Designing an antibody Fv against the chloroplast ATP synthase epsilon chain

The binder covers a surface made mostly of beta strands on the chloroplastic ATP synthase epsilon chain from Pentapetalae. Valine, leucine and alanine side chains lie here among threonines and a few charged residues, with a proline in an adjoining loop.

Target sequence: MTLLKLCVLTPNQIVWDSEVEQIILSTSSGQIGILPNHIPIATALNIGILRLNSNGQWFSIALMGGVARIANNAITILVKDAKVR

Starting Fv: VH: EVQLVQSGAEVKKPGASVKVSCKASGYSIIFYGMHWVRQAPGQGLEWIGGILPAVDKAYYRRKFQGRVTMTADTSTSTVYMELSSLRSEDTAVYYCARLGPILSPDPYYFDYWGQGTLVTVSS VL: DVQVTQSPSSLSASVGDRVTITCRSSQSVKPGSRLNSLSWYLHKPGKAPQLLIYDISSRASGVPDRFSGSGSGTDFTLTISSLQPEDFATYYCLQQRNFLYTFGQGTKVEIK

Folding the sequences together gives this model.
Amino acid sequence: MTLLKLCVLTPNQIVWDSEVEQIILSTSSGQIGILPNHIPIATALNIGILRLNSNGQWFSIALMGGVARIANNAITILVKDAKVR
Amino acid sequence: EVQLVQSGAEVKKPGASVKVSCKASGYSIIFYGMHWVRQAPGQGLEWIGGILPAVDKAYYRRKFQGRVTMTADTSTSTVYMELSSLRSEDTAVYYCARLGPILSPDPYYFDYWGQGTLVTVSS
Amino acid sequence: DVQVTQSPSSLSASVGDRVTITCRSSQSVKPGSRLNSLSWYLHKPGKAPQLLIYDISSRASGVPDRFSGSGSGTDFTLTISSLQPEDFATYYCLQQRNFLYTFGQGTKVEIK
């Protein structure tokens, strides 16, 4: 199974940095499900919730304002603030 | 085409402040950083600081901490550097420089530069 | 604070010469960190600086093949394999560590 590389950053810390099985990003404008070999995109984020599946377990990270990039089975997110739930 | 266009030359007296603008075009500033570099006469390049507009976070070299403020206006694609309590040794050409894509693994280079703004501090 | 020292401070060379400039940092570049990098720039009077090399050895778009970068740890090198008339300029390395940036003092390459 192809894994996704997920990196969630704030200006001063790494909030999440691991390979994950599945990612669902929910924002005020809608949901984006991210699977392996997703086409490259870059997008602004207002407020959102990132859900990720790692080792069969779901985790949630609340995101506050920033940007995200998806490319080459890597998802990198820089936000003003993030909280793991 | 990426362009960085800076405001014009300034002449200031010691103790004053200067605010230099850098207007970006050809890309969206929220996906990049913007940094400021100066060169005083007869000296090398000196990094002052930089800003990440997407998260409104600035980083300053310690010697400028307390005298410099960097801000961004995403609606006008313009970044500003304000330097206060000016001294004669602040006379320099000031450049804005674009940091690489902030979400790439290795964005740590300055690929596009403004034309420079001469700031002269004299009595 | 990272200190970055270039060598030599200046040199005289002729068109066609091979030129080597070194950059030494007081702190090593650590693999696997988003916060460590080294790049090289060219600067001519009256013009903005120009990126030559990023990530130690990658040429920027439009930079001729005669420019190459190498190195590891604390020691890095910019090489110009065959100096051209447009290459007479001052060269700077730039090290980033922990979101802070430090230029070397510069190396002026002058016509002999």

None of these binders has been made or assayed, so every structure and outcome is a prediction. Binder residues carry H: for the heavy chain or L: for the light chain, and target residues have no prefix. Numbering runs sequentially along each chain, without an antibody scheme. Each step makes swaps in the parent, the best design so far, and is judged against it.

1. What does H:V55Q + H:L103K do to the starting design? It makes a far poorer predicted binder. In the parent, H:V55 of CDR-H2 rests against P11, L78, V79 and K80, while H:L103 of CDR-H3 lies across V67, A68, R69, T76, I77 and L78. The variant cannot be placed reliably on the target. An amide and a charge probably suit these largely nonpolar contacts badly, though either swap could be responsible. Neither is kept.

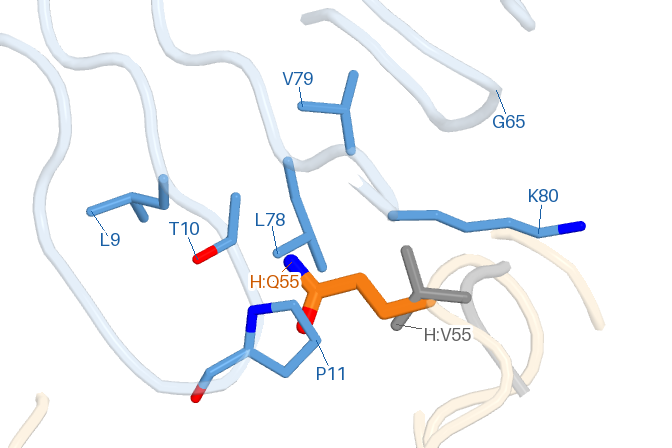
H:V55Q is laid onto the parent's pose near P11, L78, V79 and K80, with the old side chain gray, the new one orange and target residues blue. These views use one predicted model apiece and draw its polar contacts as dashes; the description keeps to bonds found in a majority of the models.

2. How does H:P107D + H:Y109N fare? Predicted binding is about unchanged. Neither CDR-H3 position holds a lasting contact with the target before or after, which may be why polar replacements are tolerated. L:R34 of CDR-L1 shifts from L9 to C7. The parent stays.

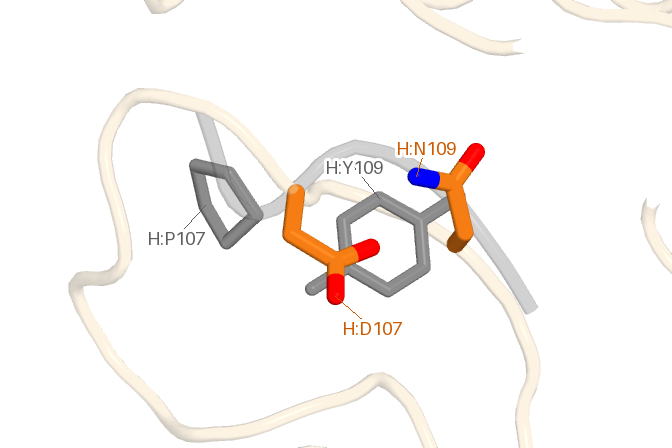
H:P107D + H:Y109N is shown with the parent laid onto the new pose and no target residue near enough to draw.

3. What comes of H:V55I + H:L103W? The modelled interaction gets much weaker, and no dependable pose emerges. Both swaps stay hydrophobic but add bulk, a little beside P11 and L78 and a lot over V67 and T76. This suggests that size and shape matter at one or both sites. The pair is dropped.

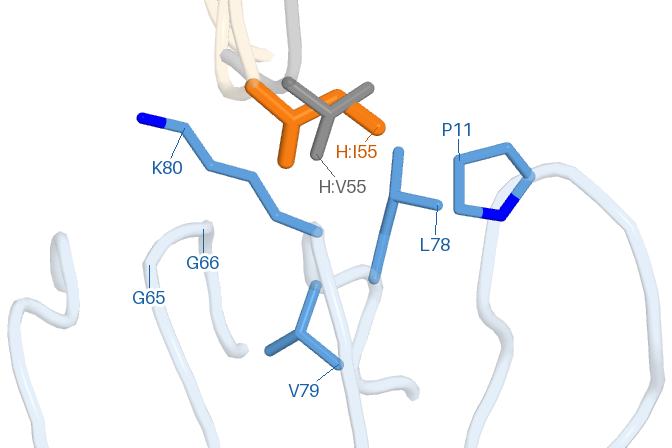
H:V55I appears with P11, G65, G66, L78, V79 and K80.

4. Where does H:L103S + L:F99M leave the design? It comes out far behind in the prediction and is set aside. Serine is probably too short and polar to replace leucine across the strands, while L:F99 of CDR-L3 only grazes P11 in the parent. The heavy-chain swap is thus the likelier cause, although the variant's placement is too uncertain to show it.

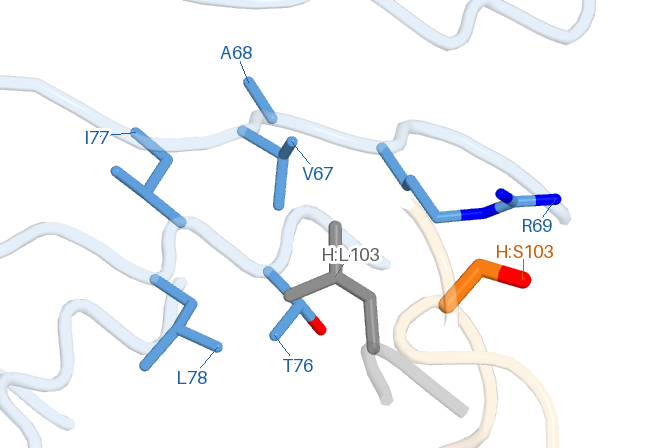
H:L103S is drawn with V67, A68, R69, T76, I77 and L78.

5. What about H:Y59A + H:L103M? This variant is predicted to bind much worse, with no settled pose. Alanine cannot make the hydrogen bond that H:Y59 of CDR-H2 offers to the backbone of P11. Methionine keeps position H:103 nonpolar but trades a branched side chain for a longer, more flexible one. Either change could be costly, and the parent remains.

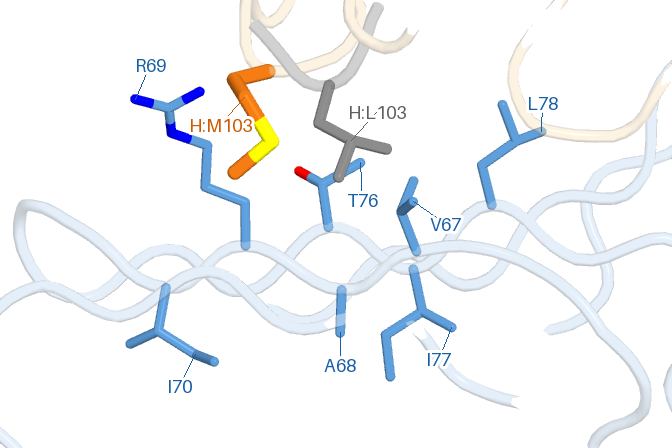
H:L103M is shown near V67, R69, I70, T76 and L78.

6. What follows from H:I30L + H:S104F? The prediction is roughly level with the parent's. In CDR-H1, H:I30 sits against V67, which the leucine only brushes. The new phenylalanine in CDR-H3 skims T76, where serine had no regular contact. L:R34 also picks up C7, and H:L103 loses A68. These small changes appear to be tolerated or to cancel, and neither swap is carried forward.

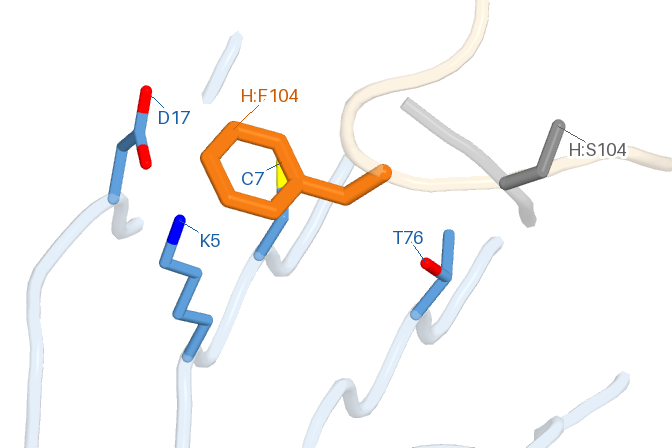
H:S104F is shown with K5, C7, D17 and T76, with the parent laid onto the new pose.

7. How does the design respond to H:I30Y + H:F31N? It becomes a poorer predicted binder. In the parent both residues lean on V67, and the ring of H:F31 also covers A42 and T43. Asparagine probably covers this patch less well, and tyrosine may crowd it, but there is no trustworthy pose to check against. Both swaps are discarded.

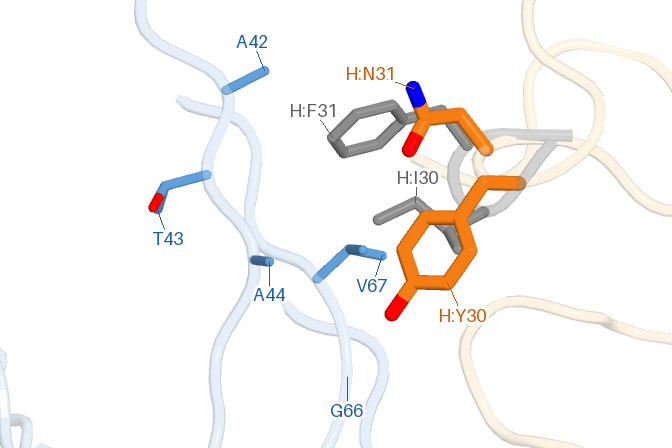
H:I30Y + H:F31N appears beside A42, T43, A44, G66 and V67.

8. What is the effect of H:I30Y + H:L103R? The pair is predicted to diminish binding greatly and is not kept. Both original side chains touch V67, and the variant has no clear placement. Arginine would bring a positive charge onto a mostly nonpolar patch next to R69, a plausible penalty beyond any from the tyrosine.

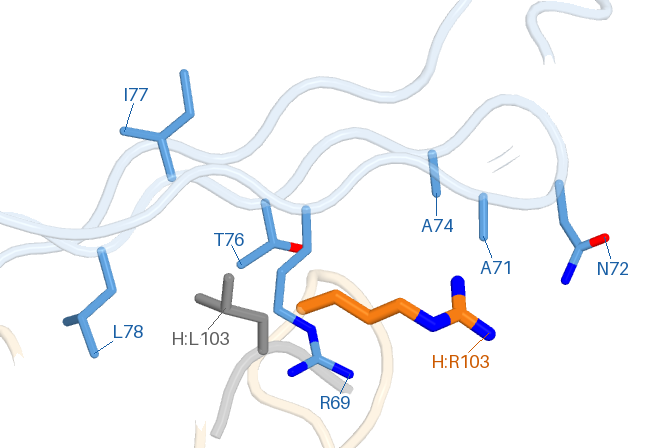
H:L103R is drawn with R69, A71, N72, A74, T76 and L78.

9. What happens with H:F110L + L:Y101P? The result is a far better predicted binder and becomes the parent. Neither position, in CDR-H3 and CDR-L3 respectively, keeps a contact with the target before or after, but the interface shifts elsewhere. The backbone of H:L103 gains a hydrogen bond to R69, and H:P105 settles against K5 and A74. Meanwhile H:I102 leaves L78, H:L103 leaves A68 and L:R34 leaves L9. Replacing the aromatic rings may let CDR-H3 sit differently on the strands, though the share of each swap is unknown.

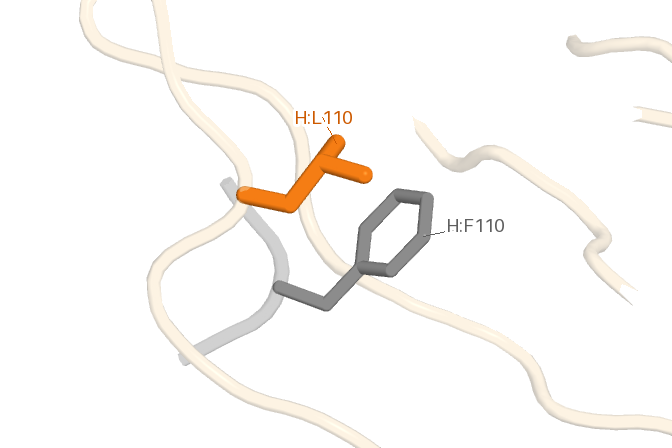
H:F110L is shown with no target residue close enough to draw.

10. How does H:F31N + L:F99I compare with this new parent? It falls far behind in the prediction. Isoleucine at L:99 meets P11 as the phenylalanine does, but asparagine at H:31 gives up A42, T43 and V67. H:I30 also loses V67, and H:P105 loses K5. The backbone hydrogen bond of H:L103 moves from R69 to T76, and H:I102 returns to L78. Together with step 7, this points toward the H:F31 ring as an anchor. The parent stands.

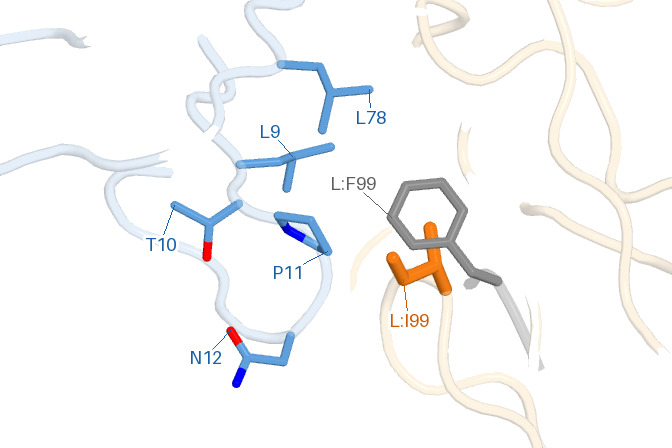
L:F99I appears with L9, T10, P11, N12 and L78.

11. What does H:I30V + H:V55W bring? The modelled interaction becomes far weaker, leaving the pose uncertain. Valine shortens the side chain that reaches V67, and tryptophan puts a large double ring where H:V55 fits among P11, L78, V79 and K80. Crowding there is a reasonable guess. Neither swap is retained.

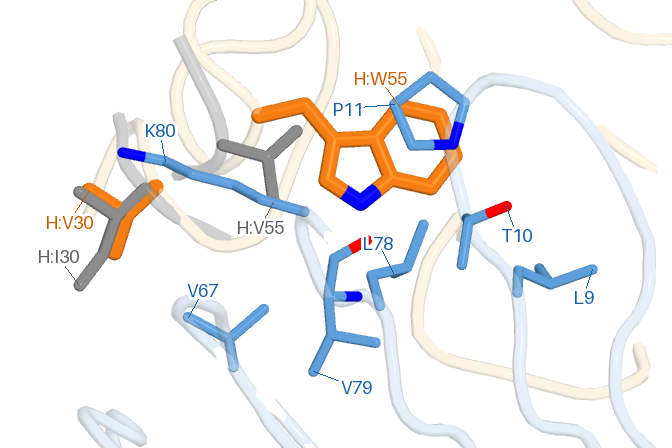
H:I30V + H:V55W is drawn with P11, V67, L78, V79 and K80.

12. How does H:S28D + H:Y108P turn out? It is predicted to boost binding, and both swaps join the parent. Position H:28 in CDR-H1 has no stable target contact as either residue, and proline at H:108 removes a faint touch on L9. Proline might stiffen CDR-H3 in a useful shape, but the contacts do not explain the gain.

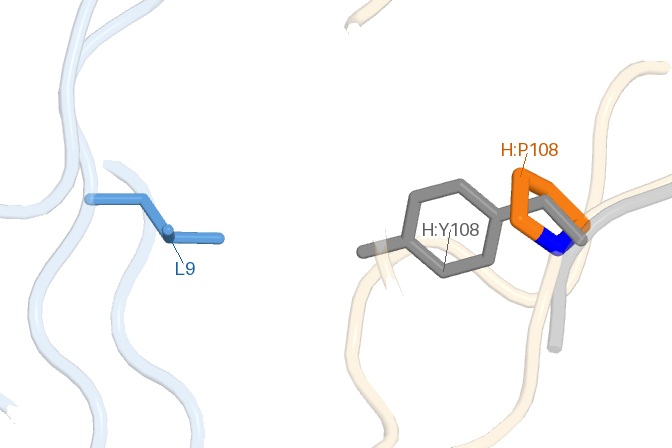
H:Y108P is shown next to L9.

13. What results from H:P105W + L:F99M? The variant is predicted to bind far worse. H:P105 rests on A74, and tryptophan keeps that contact while spreading over K5, L6 and C7. Methionine loses the light touch of L:F99 on T10 and P11. The parent's hydrogen bonds from H:Y59 to the P11 backbone and from L:R34 to T76 also disappear. The wider contact may come at the price of unseating other loops, and the parent is unchanged.

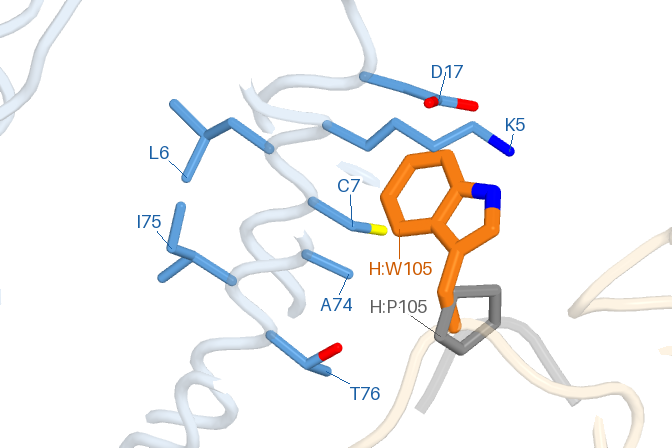
H:P105W appears among K5, L6, C7, A74 and T76.

14. Where does H:F31L + H:L103Q land? It comes out far behind in the prediction, with no reliable pose, and is dropped. Leucine is nonpolar but lacks the flat ring that covers A42, T43 and V67. Glutamine could in principle keep the backbone hydrogen bond to R69, yet its amide seems a poor substitute for leucine against V67, R69 and T76.

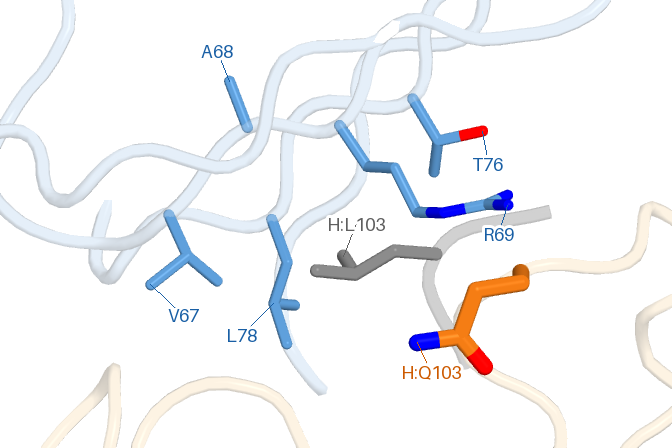
H:L103Q is laid onto the parent's pose beside V67, A68, R69, T76 and L78.

15. And what of H:L103Q + L:R34L? This is a much poorer predicted binder, and its position on the target is unresolved. Besides the polar change at H:103, it removes an arginine that lies against C7 and hydrogen-bonds to T76, a bond that a leucine side chain cannot form. The two effects cannot be separated, and the parent stays.

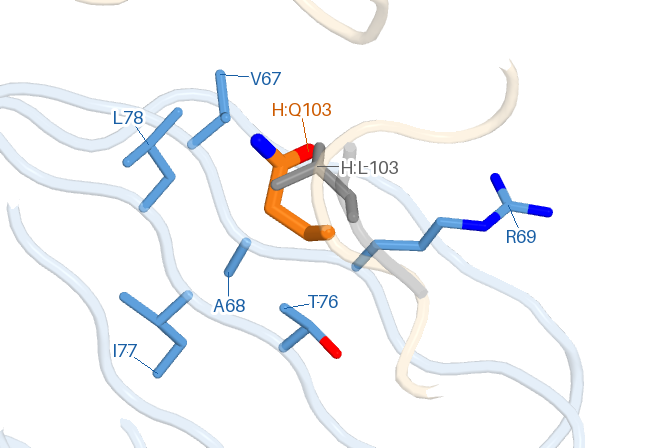
H:L103Q is drawn with V67, A68, R69, T76, I77 and L78.

16. What does L:R34V + L:L35R do in CDR-L1? It is predicted to diminish binding sharply. Valine keeps C7 and reaches D17 but loses the hydrogen bond to T76. Arginine keeps the contact of L:L35 with I14 and adds L9. Moving the arginine along by one position seems to trade a polar partner for nonpolar neighbours that suit its charge less well. The swaps are not adopted.

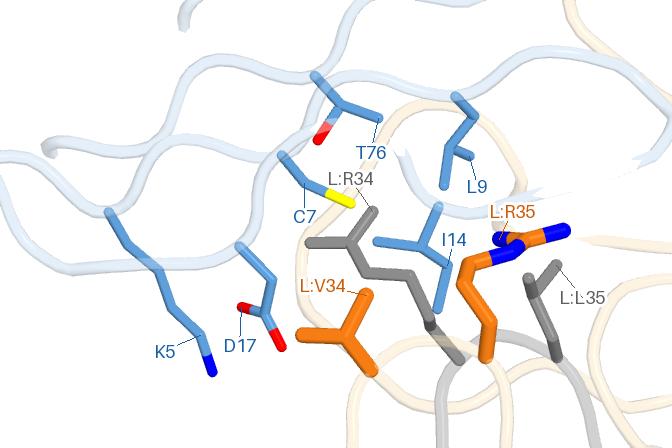
L:R34V + L:L35R is shown with C7, L9, I14, D17 and T76.

17. How does H:I30F + H:F31V perform? The modelled interaction weakens greatly. Phenylalanine at H:30 leaves V67 and only grazes A44, while valine at H:31 holds V67 but loses A42 and T43. L:L35 gains Q13, and H:Y59 loses its bond to the P11 backbone. A ring at H:30 apparently cannot stand in for one at H:31, and the parent is kept.

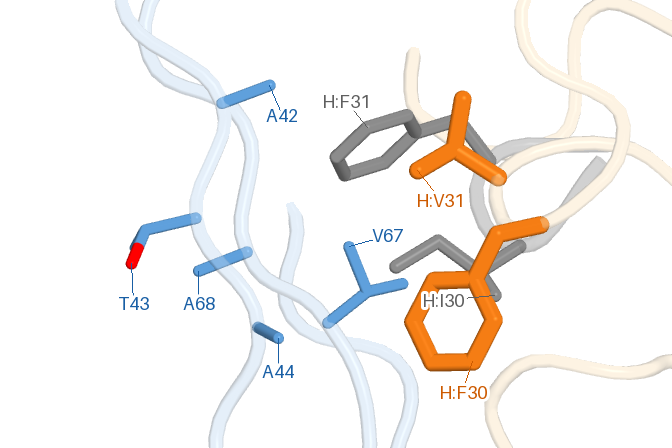
H:I30F + H:F31V appears with A42, T43, A44, V67 and A68.

18. What is the outcome of H:S104Q + H:P105Q? The design is predicted to bind much worse. Glutamine at H:104 rests on R69 but lacks the backbone hydrogen bond that serine makes to T76. Glutamine at H:105 keeps A74 and forms hydrogen bonds to T76 and the backbones of K5 and I75, while L:R34 loses its bond to T76. The new bonds may fail to repay the lost ones and the loss of proline's rigidity. Neither swap is kept.

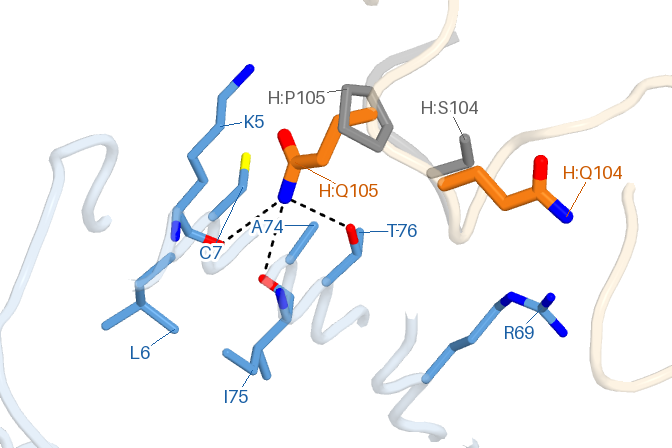
H:S104Q + H:P105Q is drawn with K5, R69, A74, I75 and T76.

The best design overall comes from step 12. It carries H:S28D + H:Y108P + H:F110L + L:Y101P and is a far better predicted binder than the start, with a confidently modelled interface.

Final Fv: VH: EVQLVQSGAEVKKPGASVKVSCKASGYDIIFYGMHWVRQAPGQGLEWIGGILPAVDKAYYRRKFQGRVTMTADTSTSTVYMELSSLRSEDTAVYYCARLGPILSPDPPYLDYWGQGTLVTVSS VL: DVQVTQSPSSLSASVGDRVTITCRSSQSVKPGSRLNSLSWYLHKPGKAPQLLIYDISSRASGVPDRFSGSGSGTDFTLTISSLQPEDFATYYCLQQRNFLPTFGQGTKVEIK

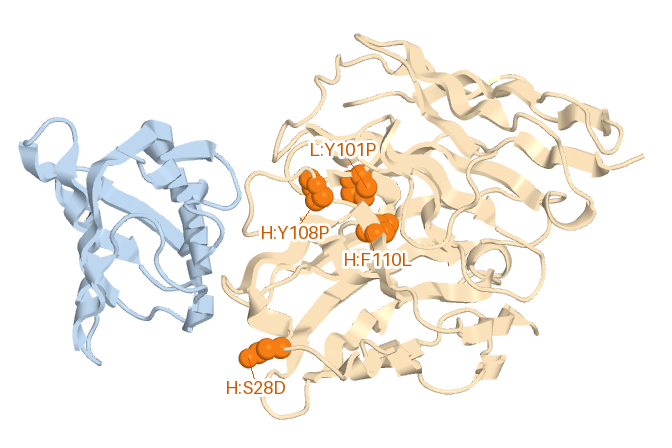
The whole final complex is shown with the target pale blue, the binder pale orange and the side chains that differ from the start as orange spheres.

What does this target want from a binder? The predictions favor closely fitted nonpolar side chains on its strands. These are leucine at H:103 over V67, R69 and T76, phenylalanine at H:31 over A42, T43 and V67, and a compact valine at H:55 between P11 and L78 to K80. H:I30 and H:A54 add cover on V67, with leucine apparently tolerated at H:30. Around this core, H:K57 meets P11, H:P105 meets A74, L:R34 meets C7 and L:L35 meets I14. The favored hydrogen bonds run from H:Y59 to the P11 backbone, from the H:L103 backbone to R69, and from L:R34 and the H:S104 backbone to T76.

The predictions disfavor variants with polar, charged or differently shaped residues at H:103, larger ones at H:55, no ring at H:31, or a replacement for H:P105 or L:R34, even when new contacts appear. Because the swaps all come in pairs, these single-position preferences are inferences. The predicted gains come from keeping the contact residues and changing loop positions that have little or no contact with the target.